Designing an Antibody Fv Against the Gliding Motility Protein GldC, Step by Step

The target is GldC, a gliding motility protein from the Bacteroidota/Chlorobiota group; the sequence used here may be one domain of it. The binder is an antibody Fv, a heavy and a light variable domain. Every structure and every verdict below is a computed estimate of interface quality, and no experiment stands behind any of them.

Target sequence: MKKSEIKISVELDEQNIPEKITWDADEKQGEGPSETKSVSLSLWDDETKNTLRIDLWAKDMPVEDMKRFYIDCIGGMAQSILNSTGDEFMSSELNAVCDRFVTHLKNEMS

Starting Fv, heavy then light: VH: QVQLQQSRAELARPGASVKMSCKASGYSFIMFLIQWVKQRPGQALEWIGYIVPRVGKTKNNQKFKDKATLTADKSSSTAYMQLSSLTSDDSAVYYCARLNENYHYWGQGTTLTVSS VL: DIVLTQSPAILSVTPGDSVSLSCRASQSVVFKLHWYQQRSHESPRLLITYATNRASGIPSRFSGNGSGTDFTLNINSVETEDFGMYFCQQDFSASLTFGGGTKLEIK

The predicted pose of the binder on its target:
């Protein structure tokens, strides 16, 4: 049996707010842990047929970057759906949402 | 380490068919789709289509729908492309590639020469 | 299909020059625009993914910017190994497309 690990480490301040988030993985390119400011995990529970979500972000993650992060997450899911199922309709709809969200953000800057 | 190993160069006559292979290693073959790309000498890259190995679903560029047939064998972690009714316009280097958002891996290419 | 138009077609420079390569999409691809380098008789080499993210092992003289329809690849202080072809590619659509390429050649 082969084993591969993904590790996420969270440093908390005195109010238990994430201050620094690092990650490492056996399949990661580059040596040693990398820093990130936001994590979105979705975990399938096969017993309940439900998805557990774990979301973390560092306290200094700017709101504008959070919005961009979620747009990127949606765009990534569009590709993942295509990779795992070939469902072009679902993939296409998610990419269209990304386009609308980017347009929304540009209008806010006006 | 991720590797896409393509079959050796092919020489074919007009009207024939060829089937080339792309063997994947270093990752789980069924987790990612495989793209196929054509490049004639001195020209740009041209997308042929993809296959989703997990379910066998394919999509071809309309230009290649009657030209290229894409298949995959999960047990050997190998994708295949068959080109039919060959003409001199099919002479090119053909790449397979795994193009996901984080990392892009290309095979070394298979050269097809179609000559009378 | 989403058409990617690259300009200029040919860029002649002296090593040490800084250059910018353009890629324009016929419709928004948001950030799903990637840049490749291809030397003669080699497979494409990924330089930039998602418009701005330098791929692993790519020198810092390469950078990308843009979003939506207008994208730029910048090469600061061109080195002799940088001469060759540069392509953009989008995967906003499940039907991938590539730009026609920009040839970077020595002046």
């Amino acid at each position: 049996m082969k084993k591969s690990e993904i590790k996420i480490s969270v440093e908390l301040d005195e109010q238990n707010i994430p201050e620094k988030i690092t990650w490492d993985a056996d399949e990661k390119q580059g040596e040693g842990p990398s820093e990130t400011k936001s994590v979105s995990l979705s975990l399938w529970d096969d017993e309940t047929k439900n998805t557990l979500r774990i979301d973390l972000w560092a306290k200094d993650m700017p709101v504008e970057d959070m919005k961009r992060f979620y747009i990127d997450c949606i765009g990534g899911m569009a590709q993942s759906i295509l990779n795992s199922t070939g469902d072009e309709f679902m993939s296409s709809e998610l990419n269209a949402v990304c386009d609308r969200f980017v347009t929304h953000l540009k209008n806010e800057m006006s | 380490q991720v590797q896409l190993q393509q079959s050796r160069a092919e020489l074919a006559r007009p009207g024939a068919s060829v089937k080339m292979s792309c063997k994947a290693s270093g990752y789980s073959f069924i987790m990612f789709l495989i793209q196929w790309v054509k490049q004639r000498p001195g020209q740009a890259l041209e997308w042929i289509g993809y296959i989703v190995p997990r379910v066998g679903k394919t999509k071809n560029n309309q230009k290649f729908k009657d030209k290229a047939t894409l298949t995959a064998d999960k047990s050997s972690s190998t994708a295949y492309m068959q080109l039919s009714s060959l003409t001199s316009d099919d002479s090119a280097v053909y790449y397979c590639a795994r193009l996901n958002e984080n990392y892009h891996y290309w095979g070394q290419g298979t050269t097809l020469t179609v000559s009378s | 299909d989403i058409v990617l138009t690259q300009s200029p077609a040919i860029l002649s420079v002296t090593p040490g020059d800084s250059v910018s390569l353009s890629c324009r999409a016929s419709q928004s691809v948001v950030f799903k625009l990637h840049w490749y380098q291809q030397r003669s008789h080699e497979s494409p080499r990924l330089l930039i993914t998602y418009a701005t993210n330098r791929a692993s092992g790519i020198p810092s003289r390469f950078s990308g910017n843009g979003s939506g329809t207008d994208f730029t690849l910048n090469i600061n202080s061109v080195e002799t190994e940088d001469f060759g072809m540069y392509f953009c590619q989008q995967d906003f659509s499940a039907s991938l497309t590539f730009g026609g390429g920009t040839k970077l050649e020595i002046k």

Residues are counted sequentially along each chain as shown, not by an antibody numbering scheme.

The site is mostly helical, with target Q29 and G86 contributed by loops. It mixes greasy patches (L82, V102) with acids (E88, D99) and polar residues (N83, N95). In the starting model, heavy L33 and Y50 lie against L82, and heavy K59 forms a salt bridge with E88. Heavy Y103 and Y105 meet Q29. On the other side, light V30 and F31 cover V102, light S28 hydrogen-bonds to D99, and light K32 reaches G75 and N95. Each step below tests one or more swaps on the parent, the best design so far.

1. Light S28 sits in CDR-L1 and hydrogen-bonds to the target's D99. What does a positive charge do there, in S28K? The design is about as likely to bind as the parent, by the model, so S28 stays. K28 rests against D99, forms a salt bridge with it and adds a hydrogen bond to T103. Perhaps the new attraction only pays for holding a long, flexible side chain in place.

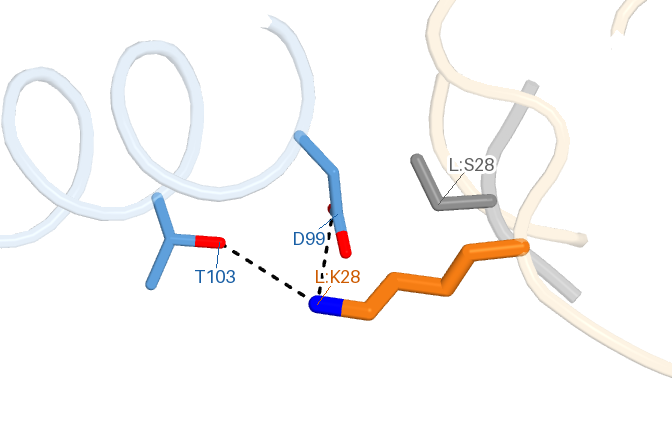
Light S28K, with the old side chain gray, the new one orange and target residues D99 and T103 blue. Dashes in these pictures mark polar contacts in a single prediction; the text counts only contacts that most of the models share.

2. Heavy I30, in CDR-H1, makes only slight contact with the target's N83. Does a longer, more flexible greasy side chain find more, in I30M? The model sees no real difference, and the parent is kept. M30 has no lasting contact with the target. A position this far out at the rim probably has little say in predicted binding.

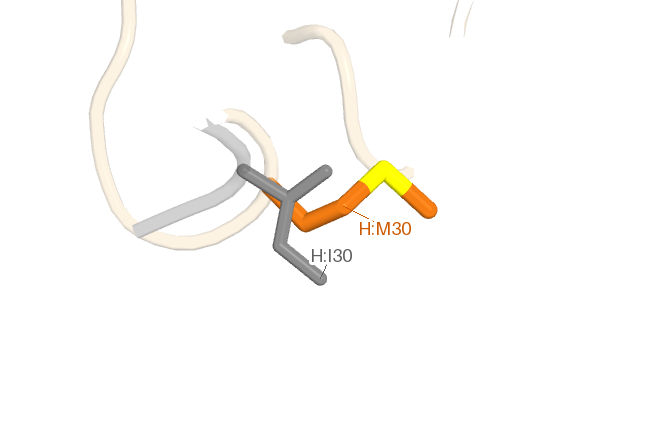
Heavy I30M, with no target residue close enough to be drawn.

3. Heavy L33, in CDR-H1, lies against the target's L82 and N83. Does it matter where the side chain branches, as L33I asks? Hardly: predicted binding is level with the parent, which stands. I33 covers the same two residues, although heavy Y105 loses its hydrogen bond to Q29 in this model. The two side chains are equally greasy and alike in size, which likely explains the tie.

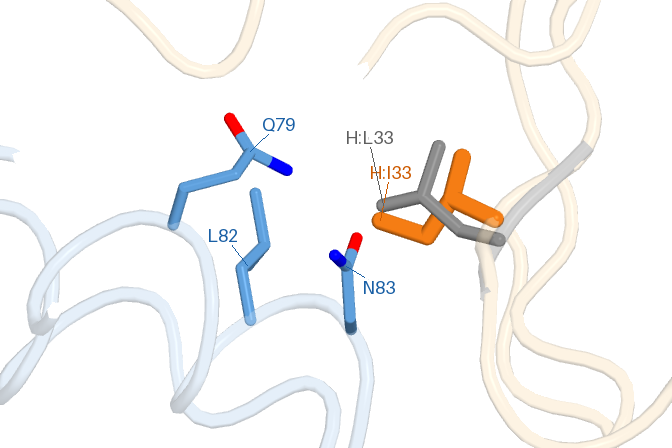
Heavy L33I beside target residues Q79, L82 and N83.

4. Heavy E101, in CDR-H3, only grazes the target's G76. What if its negative charge is removed but its length kept, in E101Q? Nothing much changes by the model's reckoning, and E101 remains in the parent. Q101 lightly touches G76 and Q79, while light S56 gains some contact with Q29. With contacts this thin on either side of the swap, a near tie is unsurprising.

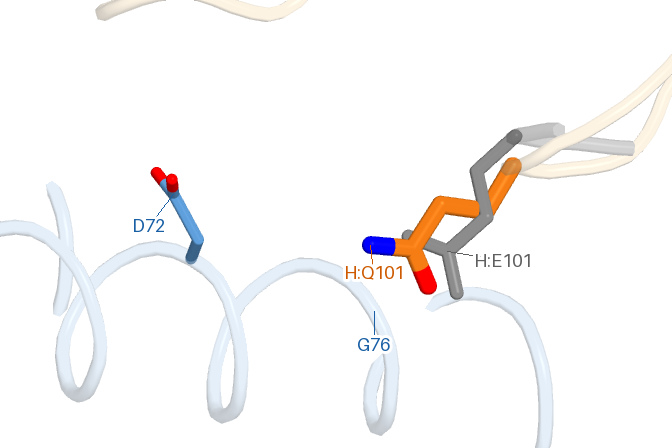
Heavy E101Q beside target residues D72 and G76.

5. Back at heavy L33, against L82 and N83: can the spot take a long, charged side chain, in L33K? The model makes this design far less likely to bind, and L33 stays. The complex is no longer placed with confidence, so new contacts cannot be read. A likely reason is that a positive charge is costly to bury against greasy L82.

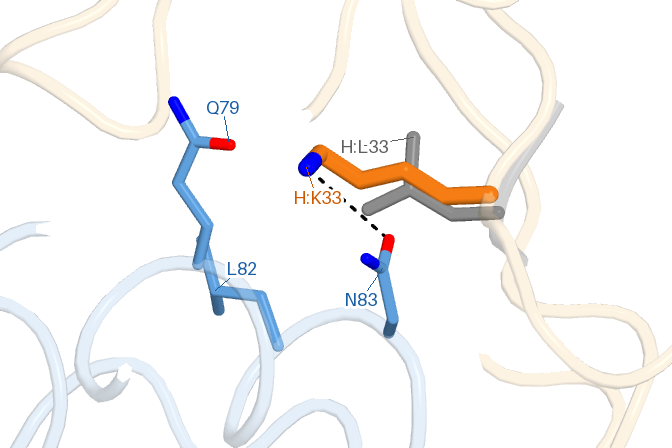
Heavy L33K beside target residues Q79, L82 and N83.

6. What if the same heavy L33 is instead cut down to a small greasy stub, in L33A? This design is less likely to bind, by the model, though the drop is milder than with lysine, and the parent is unchanged. Again the predicted placement is too uncertain to compare contacts. Alanine is uncharged but small, so it probably leaves L82 poorly covered.

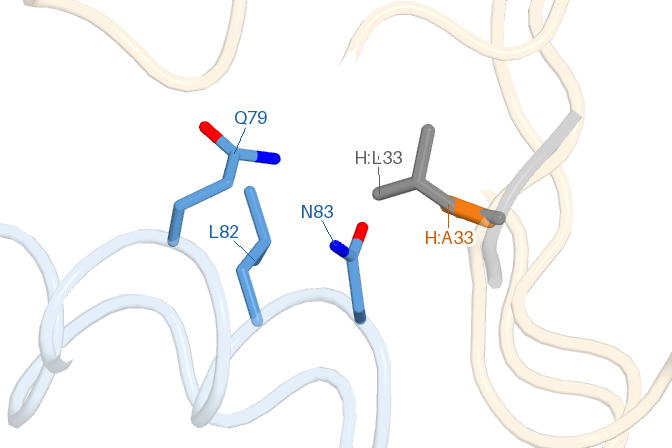
Heavy L33A beside target residues Q79, L82 and N83.

7. Light F31, in CDR-L1, lies over the target's R68 and V102. Is a greasy side chain without a ring enough, in F31L? The answer is a large fall in predicted binding, and F31 is kept. The model no longer settles on a trustworthy placement. Leucine is still greasy, so the loss plausibly comes from the missing size and flat aromatic face.

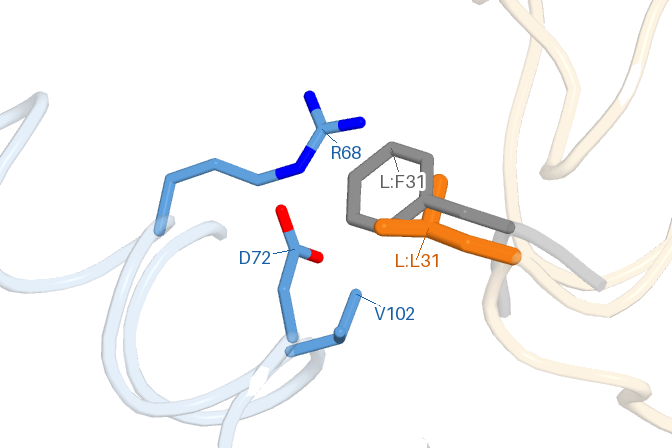
Light F31L beside target residues R68, D72 and V102.

8. Heavy Y50, in CDR-H2, rests on the target's L82 and hydrogen-bonds to E88. What happens when it becomes an acid, in Y50E? The design is less likely to bind, by the model, and Y50 remains. No dependable placement comes back. The swap gives up an aromatic ring and sets a negative charge near the target's own E88, so repulsion is a reasonable suspect.

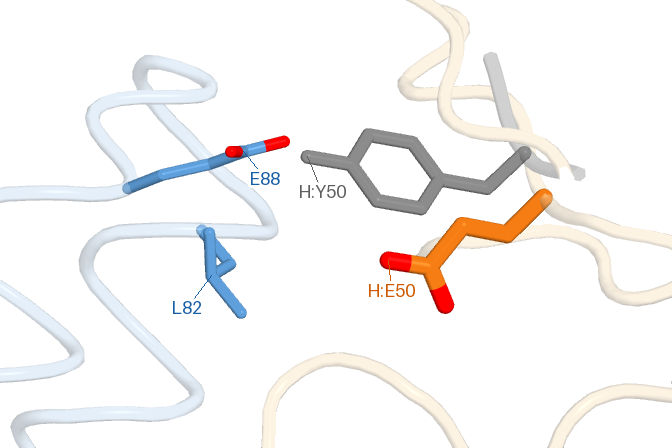
Heavy Y50E beside target residues L82 and E88.

9. Heavy N100, in CDR-H3, just brushes the target's N83. Does a large aromatic side chain with a polar tip make more of the place, in N100Y? Yes, by the model: this design is more likely to bind and becomes the new parent, carrying Y100 forward. Y100 covers Q79 and N83 and hydrogen-bonds to S80. Around it, the backbones of heavy L33 and E101 gain hydrogen bonds to N83 and Q79, and light D91 gains one to Q79. Tyrosine's size and its ability to do both jobs probably account for the gain.

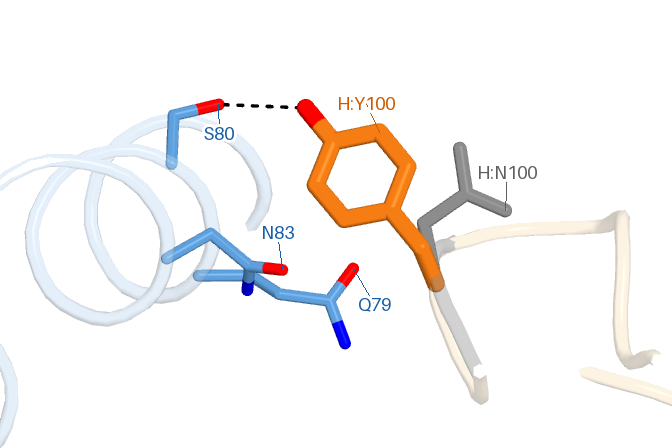
Heavy N100Y beside target residues Q79, S80 and N83.

10. With Y100 in place, light S28 still hydrogen-bonds to the target's D99. How does a negative charge fare there, in S28D? Predicted binding drops, and S28 stays in the parent. D28 remains against D99, but the hydrogen bond is gone and two like charges now sit close together. Repulsion between them is the likely cause.

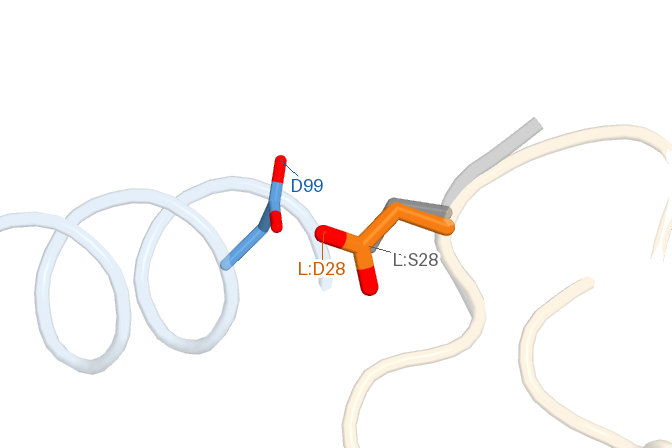
Light S28D beside target residue D99.

11. Two CDR-H3 tyrosines now touch the target: heavy Y100 on Q79, N83 and S80, and heavy Y103 on Q29. Can smaller polar side chains replace both, in Y100Q/Y103T? The pair is less likely to bind, by the model, and both tyrosines are kept. Q100 only skims Q79 and N83, and T103 has no lasting contact. Heavy R54 does pick up the backbone of S84, apparently without making good the loss. Lost aromatic surface is a fair guess, but the step cannot say which swap costs more.

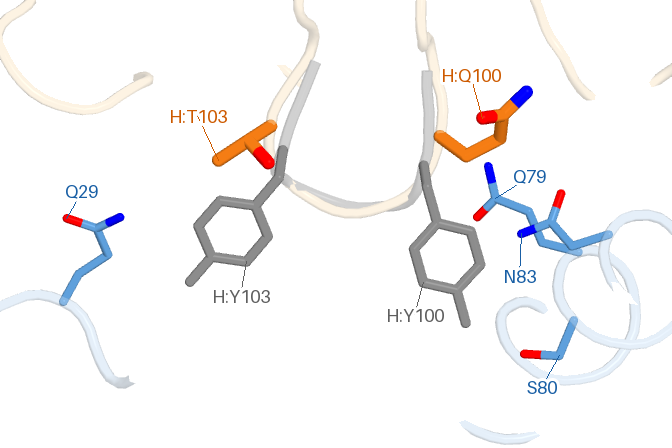
Heavy Y100Q/Y103T beside target residues Q29, Q79, S80 and N83.

12. Heavy L33 now adds a hydrogen bond from its own backbone to N83. Does trimming it look the same in this parent, when joined by a slightly larger greasy residue in CDR-L1, as L33A/V29I? The model calls it a draw with the parent, which is retained. A33 keeps the backbone hydrogen bond and its contact with N83 but gives up L82; light residue 29 has no steady contact in either form. The changed parent or the second swap could be softening the cost of alanine, and the step does not separate them.

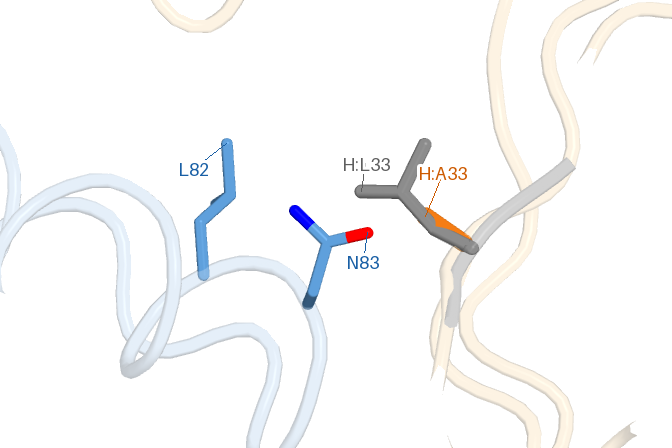
Heavy L33A, from the paired step, beside target residues L82 and N83.

13. Light S28 has been tried with either charge. What about a big aromatic side chain, in S28Y? The design becomes far less likely to bind, by the model, and the small serine stays. Y28 reaches D99 and V102 and hydrogen-bonds to K106, while light K32 loses its packing against N95. The contacts listed do not explain so large a fall; crowding from the bulky ring is possible, but unproven.

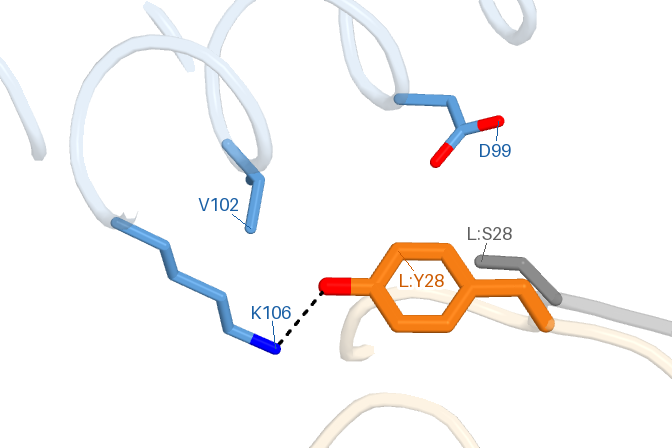
Light S28Y beside target residues D99, V102 and K106.

14. Heavy E101 now neighbors Y100, and its backbone hydrogen-bonds to Q79. Does E101Q, tested before Y100 arrived, play out differently here? It does: predicted binding improves, and Q101 joins Y100 in the new parent. The Q101 side chain hydrogen-bonds to the backbone of G76 and to S80 and lies against Q79, while its backbone keeps its own bond to Q79. Y100 also gains contact with S80. A neutral, polar side chain seems to suit these polar surroundings once the loop is held close.

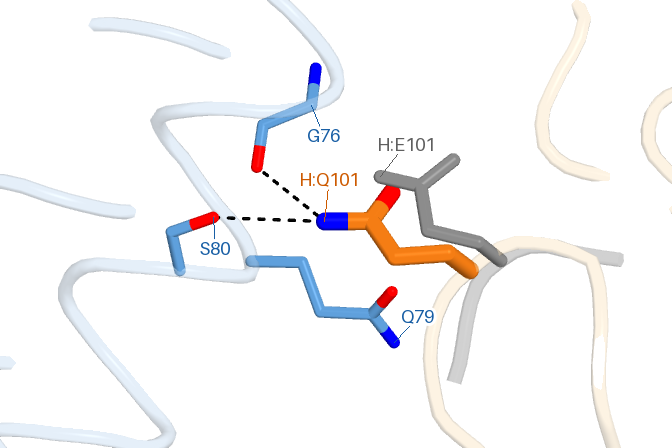
Heavy E101Q beside target residues G76, Q79 and S80.

15. Heavy F32, in CDR-H1, barely meets N83, while light Y50, in CDR-L2, hydrogen-bonds to Q79. What comes of adding a hydroxyl to one and a larger ring system to the other, in heavy F32Y with light Y50W? The pair is more likely to bind, by the model, and both swaps enter the new parent. Y32 touches N83 as faintly as before. W50 gives up the bond to Q79 but spreads over D72, G75 and G76; nearby, heavy Q101 gains contact with G76 and light F31 with C98, though light K32 loses packing on N95. Tryptophan's broad surface may be what helps, but the swaps were never tested apart.

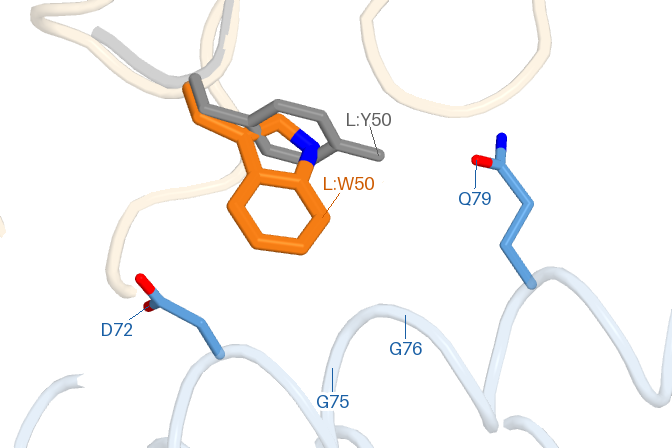
Light Y50W, from the paired step, beside target residues D72, G75, G76 and Q79.

16. Heavy K59, in CDR-H2, forms a salt bridge with the target's E88. Is that charge needed, or will a short polar side chain do, in K59T? Predicted binding holds steady, and the parent keeps K59. T59 makes a hydrogen bond to E88, and heavy K57 takes up a salt bridge with the same acid. That neighboring lysine probably compensates for the lost charge.

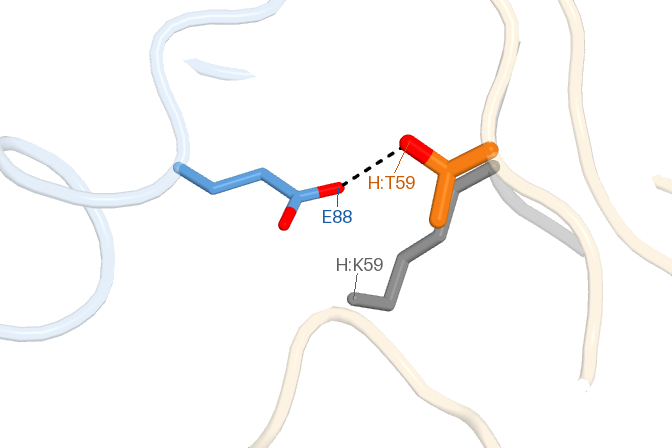
Heavy K59T beside target residue E88.

17. Can heavy Y100 grow larger still while light S28 turns acidic, in heavy Y100W with light S28D? Together they make the design far less likely to bind, by the model, and neither is kept. W100 still covers Q79, S80 and N83 but loses the hydrogen bond to S80, and heavy Q101 loses its side-chain packing on G76 and Q79 and its bond to S80. D28 again faces D99 with like charge. That repulsion probably contributes, since S28D also did worse alone in an earlier parent; the share due to tryptophan is unknown.

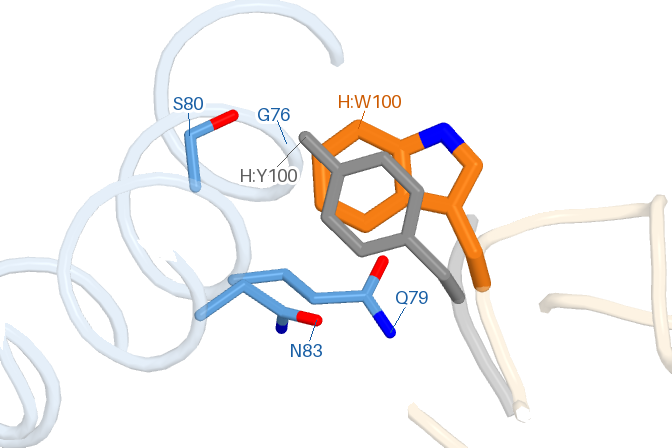
Heavy Y100W, from the paired step, beside target residues G76, Q79, S80 and N83.

18. Heavy L33 still covers L82 and N83, with its backbone bonded to N83. Does L33I behave any differently in this much-altered parent? No: the model rates the two about equally, and L33 stays. I33 keeps every one of those contacts. As before, similar size and greasiness is the simplest reading.

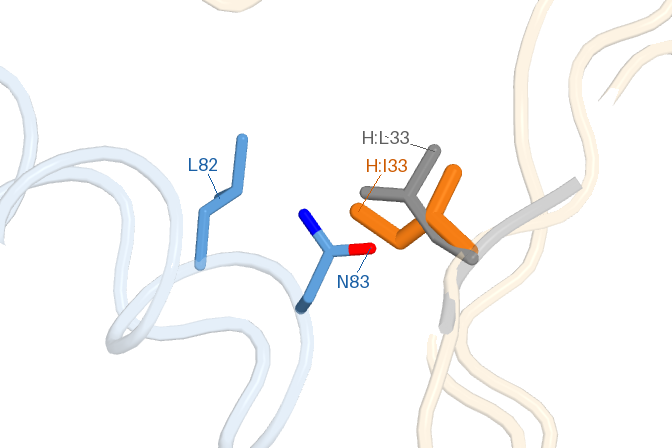
Heavy L33I beside target residues L82 and N83.

The overall best is therefore the parent from step 15, carrying heavy F32Y, N100Y and E101Q and light Y50W. The model rates it far more likely to bind than the starting Fv, with moderate confidence in the interface.

Final Fv, heavy then light: VH: QVQLQQSRAELARPGASVKMSCKASGYSFIMYLIQWVKQRPGQALEWIGYIVPRVGKTKNNQKFKDKATLTADKSSSTAYMQLSSLTSDDSAVYYCARLYQNYHYWGQGTTLTVSS VL: DIVLTQSPAILSVTPGDSVSLSCRASQSVVFKLHWYQQRSHESPRLLITWATNRASGIPSRFSGNGSGTDFTLNINSVETEDFGMYFCQQDFSASLTFGGGTKLEIK

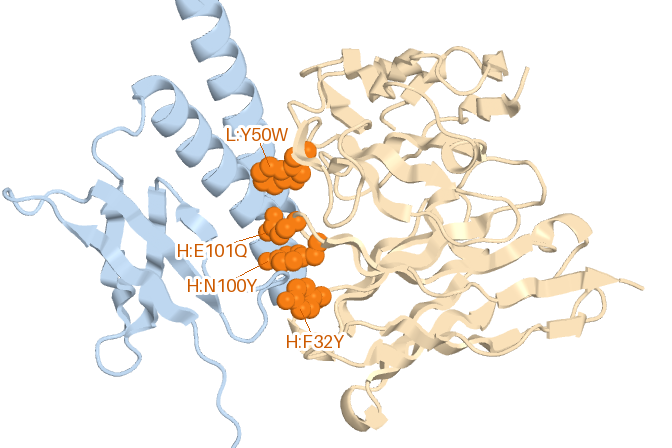
The whole final complex, with the target pale blue, the binder pale orange and the side chains that differ from the start shown as orange spheres.

What does this target want from a binder? The predictions favor a greasy, medium-sized side chain at heavy 33, against L82: leucine and isoleucine are interchangeable, lysine is strongly disfavored, and alanine is risky, though tolerated in one paired step. Heavy 100 favors tyrosine, which covers Q79 and N83 and bonds to S80; asparagine did worse, and glutamine and tryptophan failed to match it only in paired steps. Heavy 101 favors neutral glutamine among G76, Q79 and S80, but its benefit appeared only with Y100 present.

On the light chain, position 31 wants phenylalanine's ring near V102, not leucine. Position 28, facing D99, favors small serine; lysine is tolerated, while aspartate and tyrosine are disfavored. Tryptophan at light 50 looks promising over G75 and G76, with its credit shared with heavy F32Y. Near E88, avoid an acid at heavy 50; at heavy 59, lysine and threonine serve equally well while K57 is nearby. Above all, the predictions favor matching charge and size to the residue opposite, and retesting a neutral swap once its neighbors change.